Engineer: The target is a jacalin-type lectin domain-containing protein from the Bacillus cereus group.

Its sequence is MLNNEVYLRAVDISGEYTGWIQIDGFQSDTLYLTIQSNGVVTGTIYDGSKPGQFIKLAILTGTYDMNTGMIVLNQVVSGTESPFIFNGIISSPINPHGVNRFLGTVFHDFSVWGWVAVIQPLPKLPSLKY

The starting minibinder, 64 residues long, is MTREEELERVKGELDRLFDQAAEALERGAPKEEFRDVPRQLGRLARGDPGIFIEAAAEVAREQR

A model of the two together, with the target as the first chain:
Amino acid sequence: MLNNEVYLRAVDISGEYTGWIQIDGFQSDTLYLTIQSNGVVTGTIYDGSKPGQFIKLAILTGTYDMNTGMIVLNQVVSGTESPFIFNGIISSPINPHGVNRFLGTVFHDFSVWGWVAVIQPLPKLPSLKY
Amino acid sequence: MTREEELERVKGELDRLFDQAAEALERGAPKEEFRDVPRQLGRLARGDPGIFIEAAAEVAREQR
């Protein structure tokens, strides 16, 4: 009984994540995250709107806190630039249909947008061929 | 609406968005359909960012 609590806790969420940011009027800010098992997070925002071209727009650094299930990322900026600041929460893969994913917001100046990211590679699911 | 009632409403919306994202992923939905989730997240947060952050923290804690 007590040993079963280990697998009911937070699962290992380390890995590579791909996602996107939905900014009004933009289609293509692609988010790429690497989450280490120690909670260190690095990321990159790309402009992926043109096939075969991935222009790096931003570098992100931050942490995932396995005690709270929250992730925080800050854009690395220079000088007086206002950074993009990401906050998010993870969906636990405890349920049998779960895939590690983050939902959250990104703040820049006085604007806020949403973002999502999913672990890669995706598990083989019956519906993934669509 | 009290702050506590609004907090519970936003937590419910976050749970629904997790479900929506999971269903879209399981179907292999195209990126354009899947975008509805981050769009709704942005609108929810713009309503009351303080409540949104608090609700997100509570949902994350409850997922543990």
């Amino acid at each position: 009984m007590l040993n079963n609590e280990v697998y009911l806790r937070a699962v290992d969420i380390s890995g590579e994540y791909t996602g996107w940011i939905q900014i009004d009027g933009f289609q293509s800010d692609t988010l790429y995250l690497t989450i280490q098992s120690n909670g260190v997070v690095t990321g990159t925002i790309y402009d992926g709107s043109k096939p075969g071209q991935f222009i790096k727009l931003a570098i992100l650094t931050g942490t995932y806190d396995m005690n709270t299930g929250m992730i925080v990322l800050n854009q690395v900026v220079s000088g007086t630039e206002s950074p993009f600041i990401f906050n998010g929460i993870i969906s636990s893969p405890i349920n049998p249909h779960g895939v590690n994913r983050f939902l959250g917001t990104v703040f820049h100046d006085f604007s806020v947008w949403g973002w999502v990211a999913v672990i890669q590679p995706l598990p083989k699911l019956p519906s993934l061929k669509y | 609406m009290t702050r506590e009632e609004e907090l519970e409403r936003v937590k419910g919306e976050l749970d629904r968005l997790f479900d929506q994202a999971a269903e879209a992923l399981e179907r292999g939905a195209p990126k354009e359909e899947f975008r509805d989730v981050p769009r709704q997240l942005g609108r929810l947060a713009r309503g009351d960012p303080g409540i949104f952050i608090e609700a997100a923290a509570e949902v994350a804690r409850e997922q543990r």

What is the site like?

Analyst: It is mostly strands, with hydrophobic target residues such as W20, I89, L103 and V116 among polar ones such as Q22, D29 and R101. Three binder helices lie against it. All structures and outcomes here are computed predictions, not measurements, and real binding may differ.

Engineer: Call the best design so far the parent. Is the binder mutant with L41W and A60L an improvement over it?

Analyst: No, it is a predicted step backward. Binder L41 rests on target L103, and binder A60 on target I89, but the mutant cannot be placed reliably. Added bulk may crowd either spot.

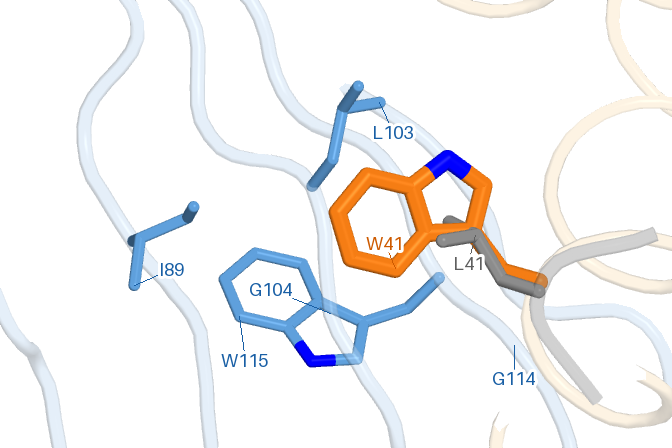
L41W near target L103 and G114, with the old side chain gray, the new one orange and target residues blue. In every panel, a dashed line is a polar contact in that particular model; a bond that most other predictions lack is treated as absent in the text.

Engineer: Is it true that L25E would leave binding unaffected?

Analyst: Yes, predicted binding is essentially unaffected, so the parent stays. Leucine touches target V99 and L122; glutamate touches target V118 and L122. Leucine seems dispensable here.

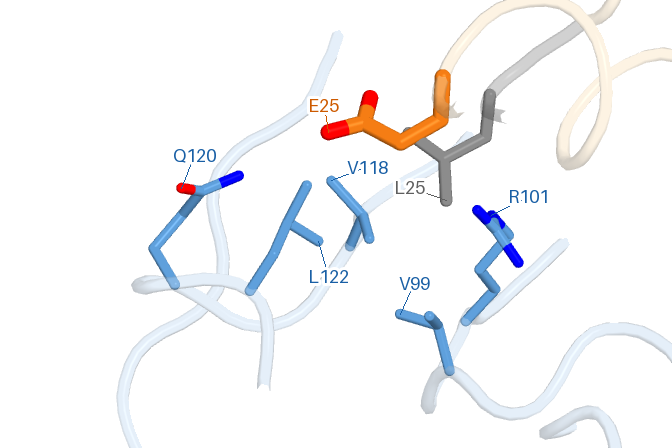
L25E beside target V99, V118 and L122.

Engineer: Describe how the mutant with L17Q and L41E binds compared with the parent.

Analyst: It is expected to bind more weakly. Binder L17 only grazes target L103, while binder L41 sits against it, and the mutant has no dependable placement. Burying a charge beside that leucine could be costly, though the mutations are not separated.

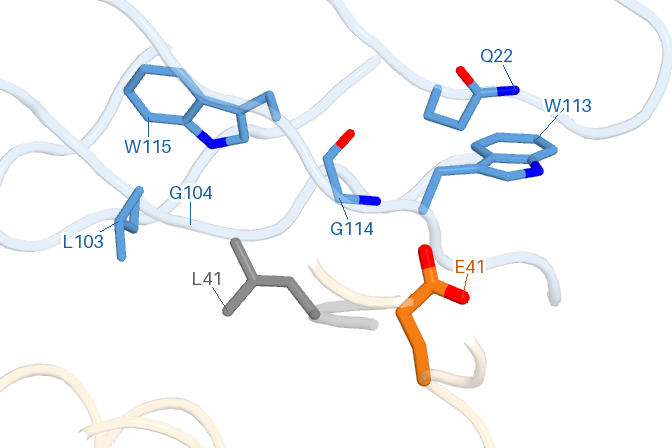
L41E overlaid on the parent's pose, near target L103, G114 and W115.

Engineer: Tell me whether L41F gains or loses affinity.

Analyst: It loses predicted affinity. The parent's contact with target L103 gives way to an uncertain arrangement. Phenylalanine is hydrophobic too, which suggests that size and shape matter here.

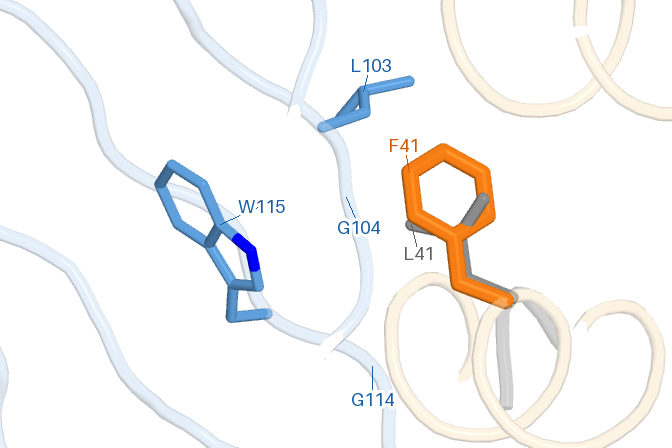
L41F overlaid on the parent's pose, near target L103 and G104.

Engineer: Following F18K and L41N, how does the binder compare with the parent?

Analyst: It is predicted to bind worse. Binder F18 lies across target I89, I90, S91 and L103, sharing the last with binder L41. With both made polar, no convincing complex emerges, perhaps because that patch loses its hydrophobic cover.

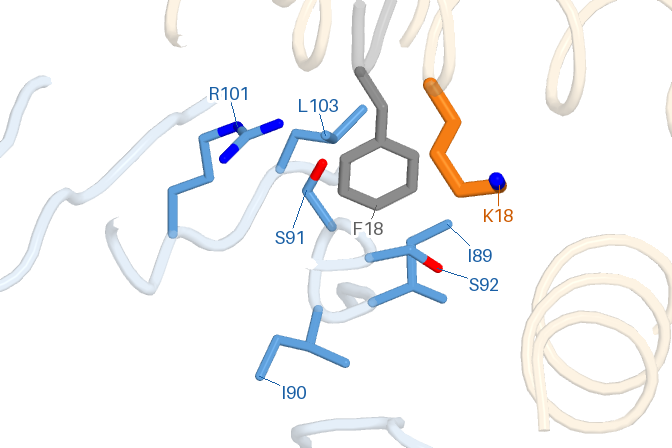
F18K beside target I89, I90, S91 and L103.

Engineer: Is the mutant with A56G and A60E better, worse or the same?

Analyst: Worse, by prediction. Both alanines meet target I89, and the mutant's position is unresolved. Glycine may loosen the third helix, or glutamate may suit the isoleucine poorly.

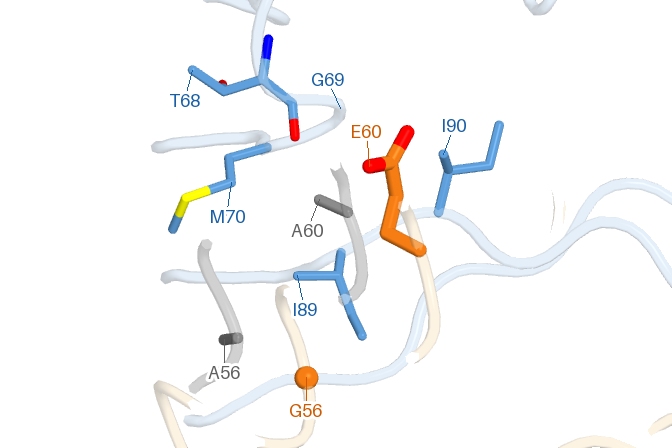
A56G and A60E near target G69, M70 and I89.

Engineer: Are F18A and L25A together an improvement?

Analyst: Yes, a large predicted improvement, and this becomes the parent. Binder A18 gives up target I89, I90 and S91 but keeps L103, and its backbone hydrogen-bonds to target R101. Binder A25 trades target V99 and L122 for V118. Binder A22 now meets target R101, and binder R39 target Q22. Smaller side chains may let the first helix settle differently, though neither mutation can take the credit alone.

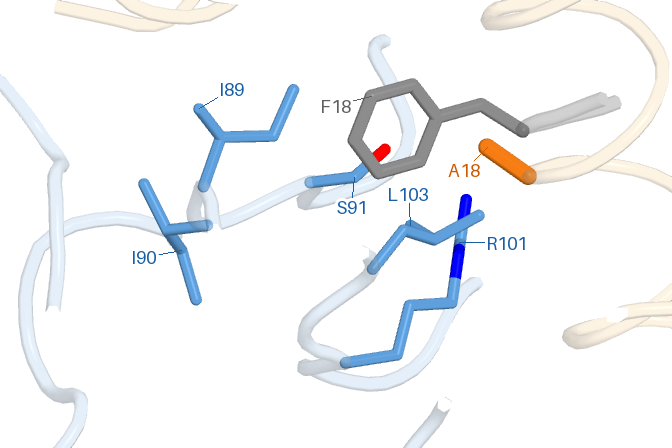
F18A near target I89, R101 and L103.

Engineer: Would F52L leave binding unaffected?

Analyst: No, predicted binding drops sharply. Leucine still touches target T105, as phenylalanine does, but binder A18 loses its bond to target R101, and binder A25 leaves target V118. The ring may help seat the whole binder.

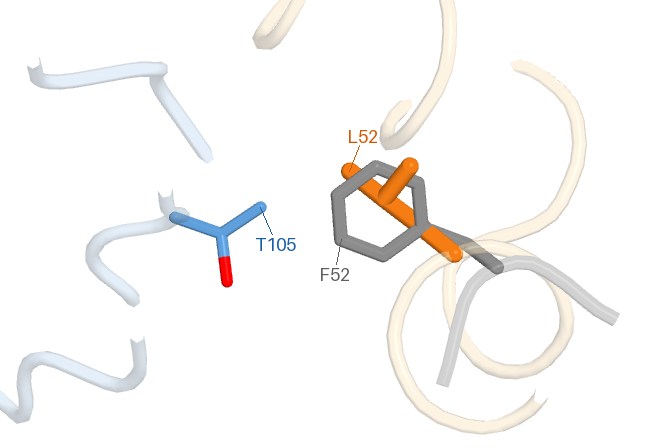
F52L beside target T105.

Engineer: Describe how R35K binds compared with the parent.

Analyst: It is modelled to bind more tightly and is carried forward. Arginine only skims target Q22, Q27 and S28. Lysine lies against target W20, hydrogen-bonds to target Q22 and forms a salt bridge with target D29, which binder K31 now pairs with too. Lysine's carbon chain and charged tip seem well matched to a ring beside an acid.

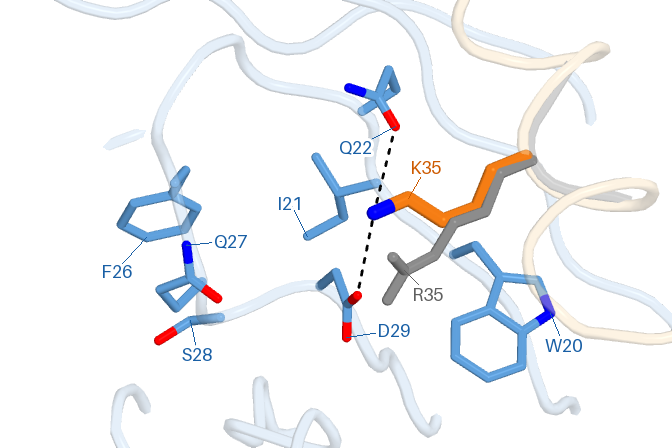
R35K among target W20, Q22 and D29.

Engineer: Does K31R gain or lose affinity?

Analyst: It loses affinity in the prediction. Arginine keeps the contact with target W20, but both binder positions 31 and 35 lose their salt bridges to target D29. Positive charge alone is apparently not enough.

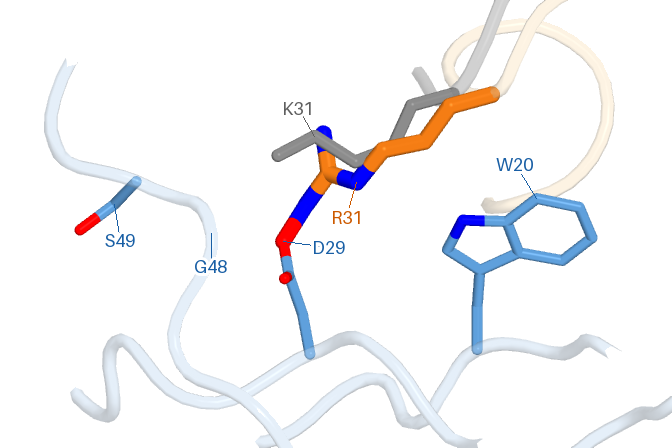
K31R near target W20 and D29.

Engineer: Following P38A, how does the binder compare?

Analyst: It is expected to bind better and becomes the parent. Proline touches target Q22, G114, W115 and V116; alanine keeps only G114 and W115. The contacts don't explain the gain, though alanine generally suits a helix better.

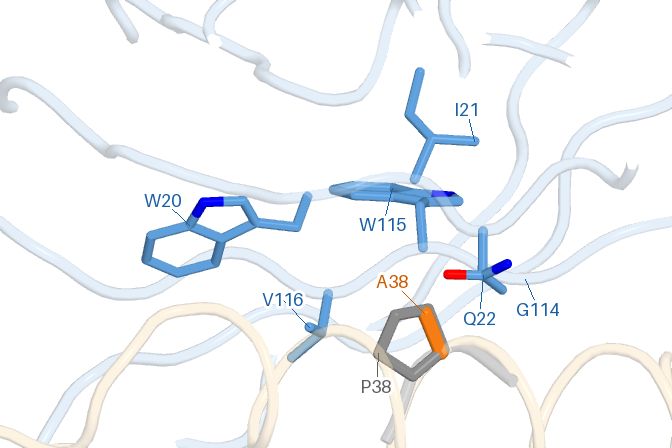
P38A facing target Q22, G114, W115 and V116.

Engineer: Is R64M better, worse or the same?

Analyst: About the same in predicted binding, so arginine stays. It hydrogen-bonds to the backbone of target N67 and touches target T68, whereas methionine leans on target M66 and G69. The trade seems even.

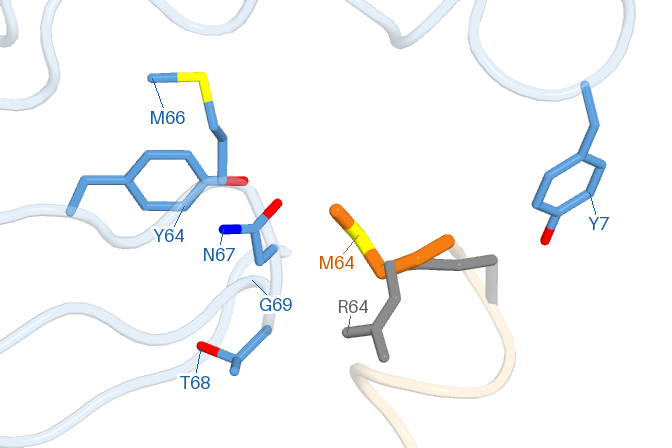
R64M beside target M66, N67, T68 and G69.

Engineer: Is the mutant with K31Y and R64H an improvement?

Analyst: No, it is a large predicted step backward. Tyrosine keeps target W20 but cannot form the salt bridge to target D29. Histidine loses the bond to target N67 and merely brushes that loop. K31R makes the lost bridge a plausible cause, but this pair doesn't isolate it.

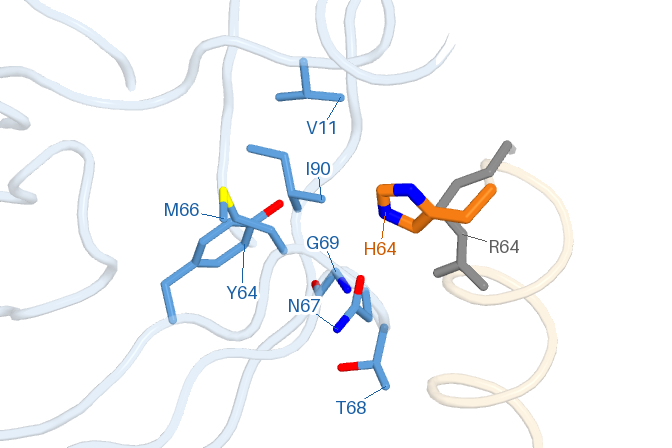
R64H near target M66, N67 and T68.

Engineer: Is it true that A22T would leave binding unaffected?

Analyst: No, computed binding falls steeply. Alanine nestles against target R101; threonine hydrogen-bonds to it, while the backbone bond from binder A18 disappears. The branched side chain may disturb a better arrangement, so a new hydrogen bond need not be a gain.

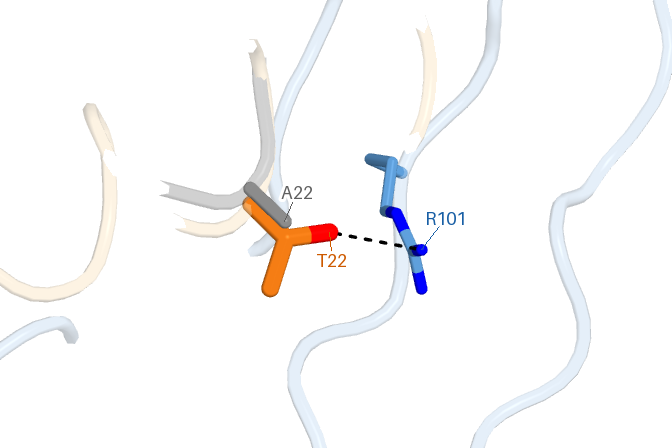
A22T beside target R101.

Engineer: Describe how R64Q binds.

Analyst: It is predicted to bind much as the parent does, and is not kept. Glutamine stays against target T68 without the bond to target N67, suggesting that bond adds little.

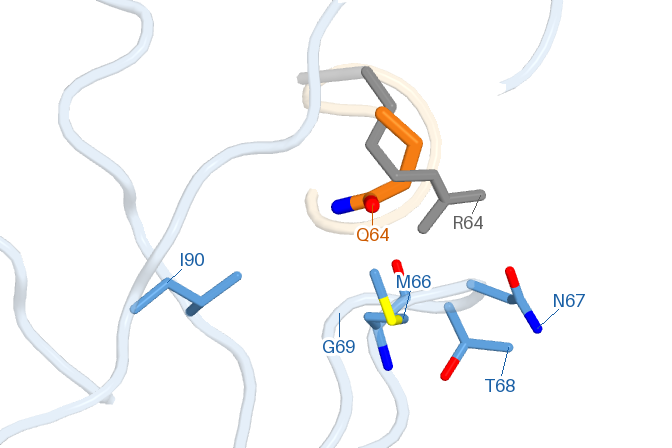
R64Q beside target N67 and T68.

Engineer: Tell me whether F34W with A38L gains or loses affinity.

Analyst: It loses a great deal of predicted affinity. Tryptophan keeps phenylalanine's partners, target W20, V116 and V118, and leucine adds target Q22 and V116. Yet binder K31 loses its bridge to target D29, and binder A18 its bond to target R101. Bulk at either position may shift the helices.

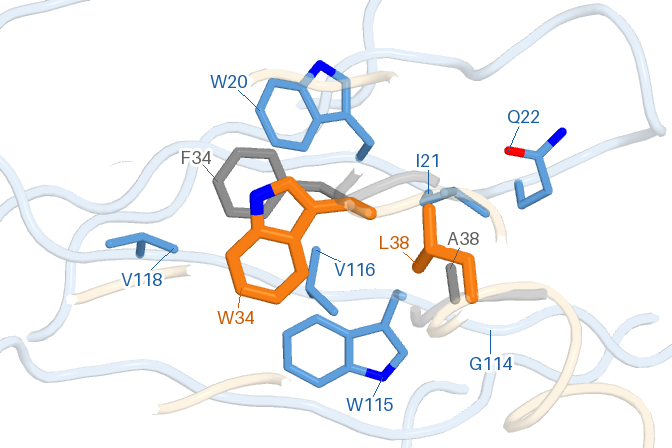
F34W and A38L against target W20, G114, W115 and V116.

Engineer: Following V37F and F52Y, how does the binder compare?

Analyst: It is expected to bind worse. Binder V37 touches target V116, whereas phenylalanine there finds no lasting partner. Binder Y52 still meets target T105. Either the lost contact or the added hydroxyl could be responsible.

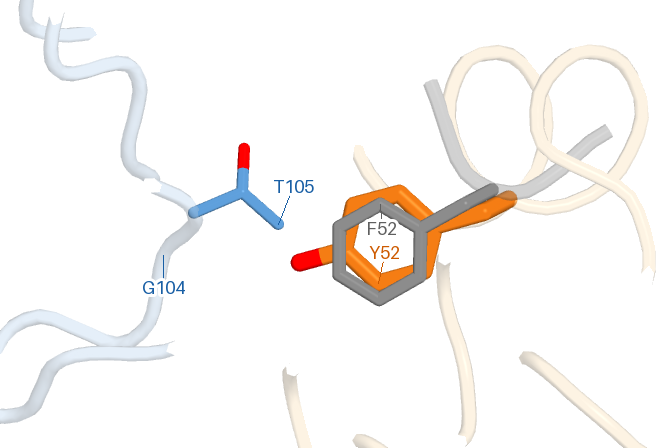
F52Y near target G104 and T105.

Engineer: Is L41Q better, worse or the same?

Analyst: Worse, as modelled. Glutamine keeps target L103 and adds target G104 and G114, and binder D19 gains a salt bridge to target R101, while binder F34 leaves target V118. Burying a polar amide may cost more than the new contacts repay.

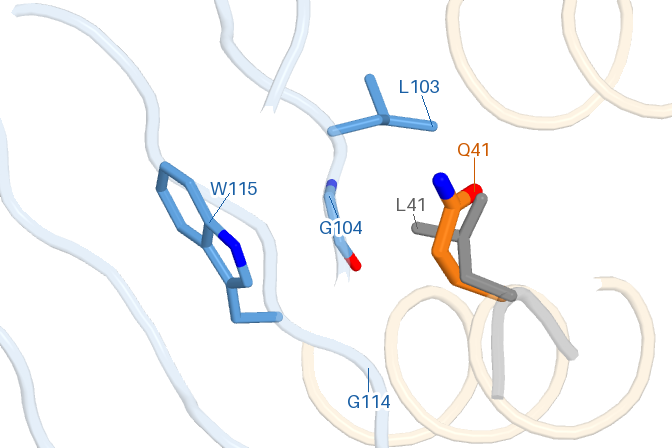
L41Q among target L103, G104 and G114.

Engineer: Is R64T an improvement?

Analyst: No, it is predicted to be on par, and the parent stays. Threonine loses the bond to target N67 and hardly reaches that loop, so the binder's tip appears to contribute little.

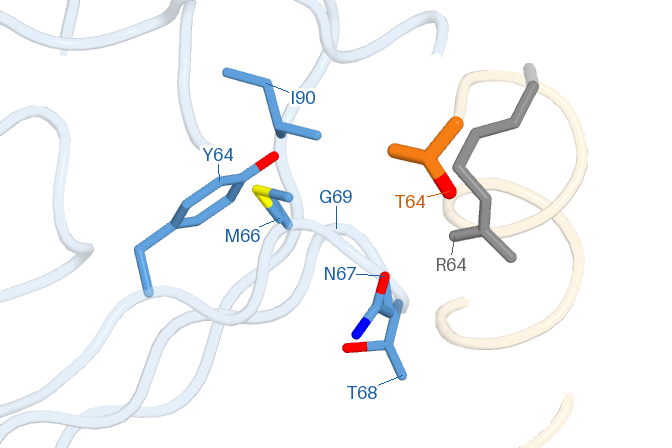
R64T near target M66, N67 and T68.

Engineer: Which design is best overall?

Analyst: The one carrying F18A, L25A, R35K and P38A, predicted to bind far better than the start, with a confidently modelled interface.

Its sequence is MTREEELERVKGELDRLADQAAEAAERGAPKEEFKDVARQLGRLARGDPGIFIEAAAEVAREQR

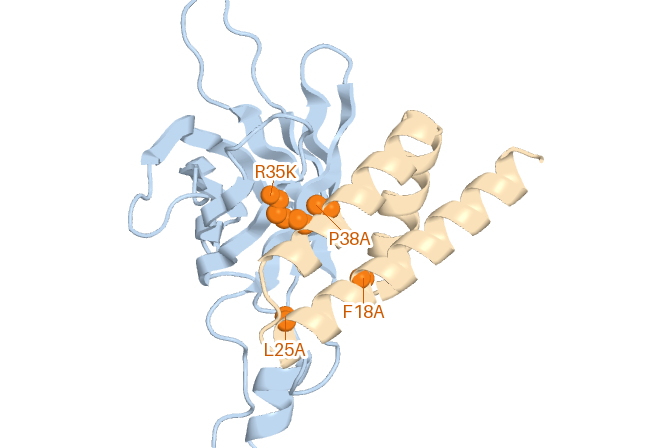
The final complex, with the target pale blue, the binder pale orange and side chains changed from the start as orange spheres.

Engineer: What does this target want from a binder?

Analyst: The predictions favor a first helix with small side chains: alanines at binder positions 18, 22 and 25, facing target L103, R101 and V118. On the second helix they favor lysines at 31 and 35 against target W20 and D29, alanine at 38 over target G114 and W115, and leucine at 41 on target L103. Binder F34 and V37 cover target V116. On the third helix, phenylalanine is preferred at 52 against target T105, while binder A56, V59 and A60 cover target I89.

They disfavor aromatic or polar residues at binder position 41, threonine at 22, arginine at 31, leucine at 52, and enlarging 34 and 38 together. Binder position 64 accepts methionine, glutamine or threonine with little predicted change.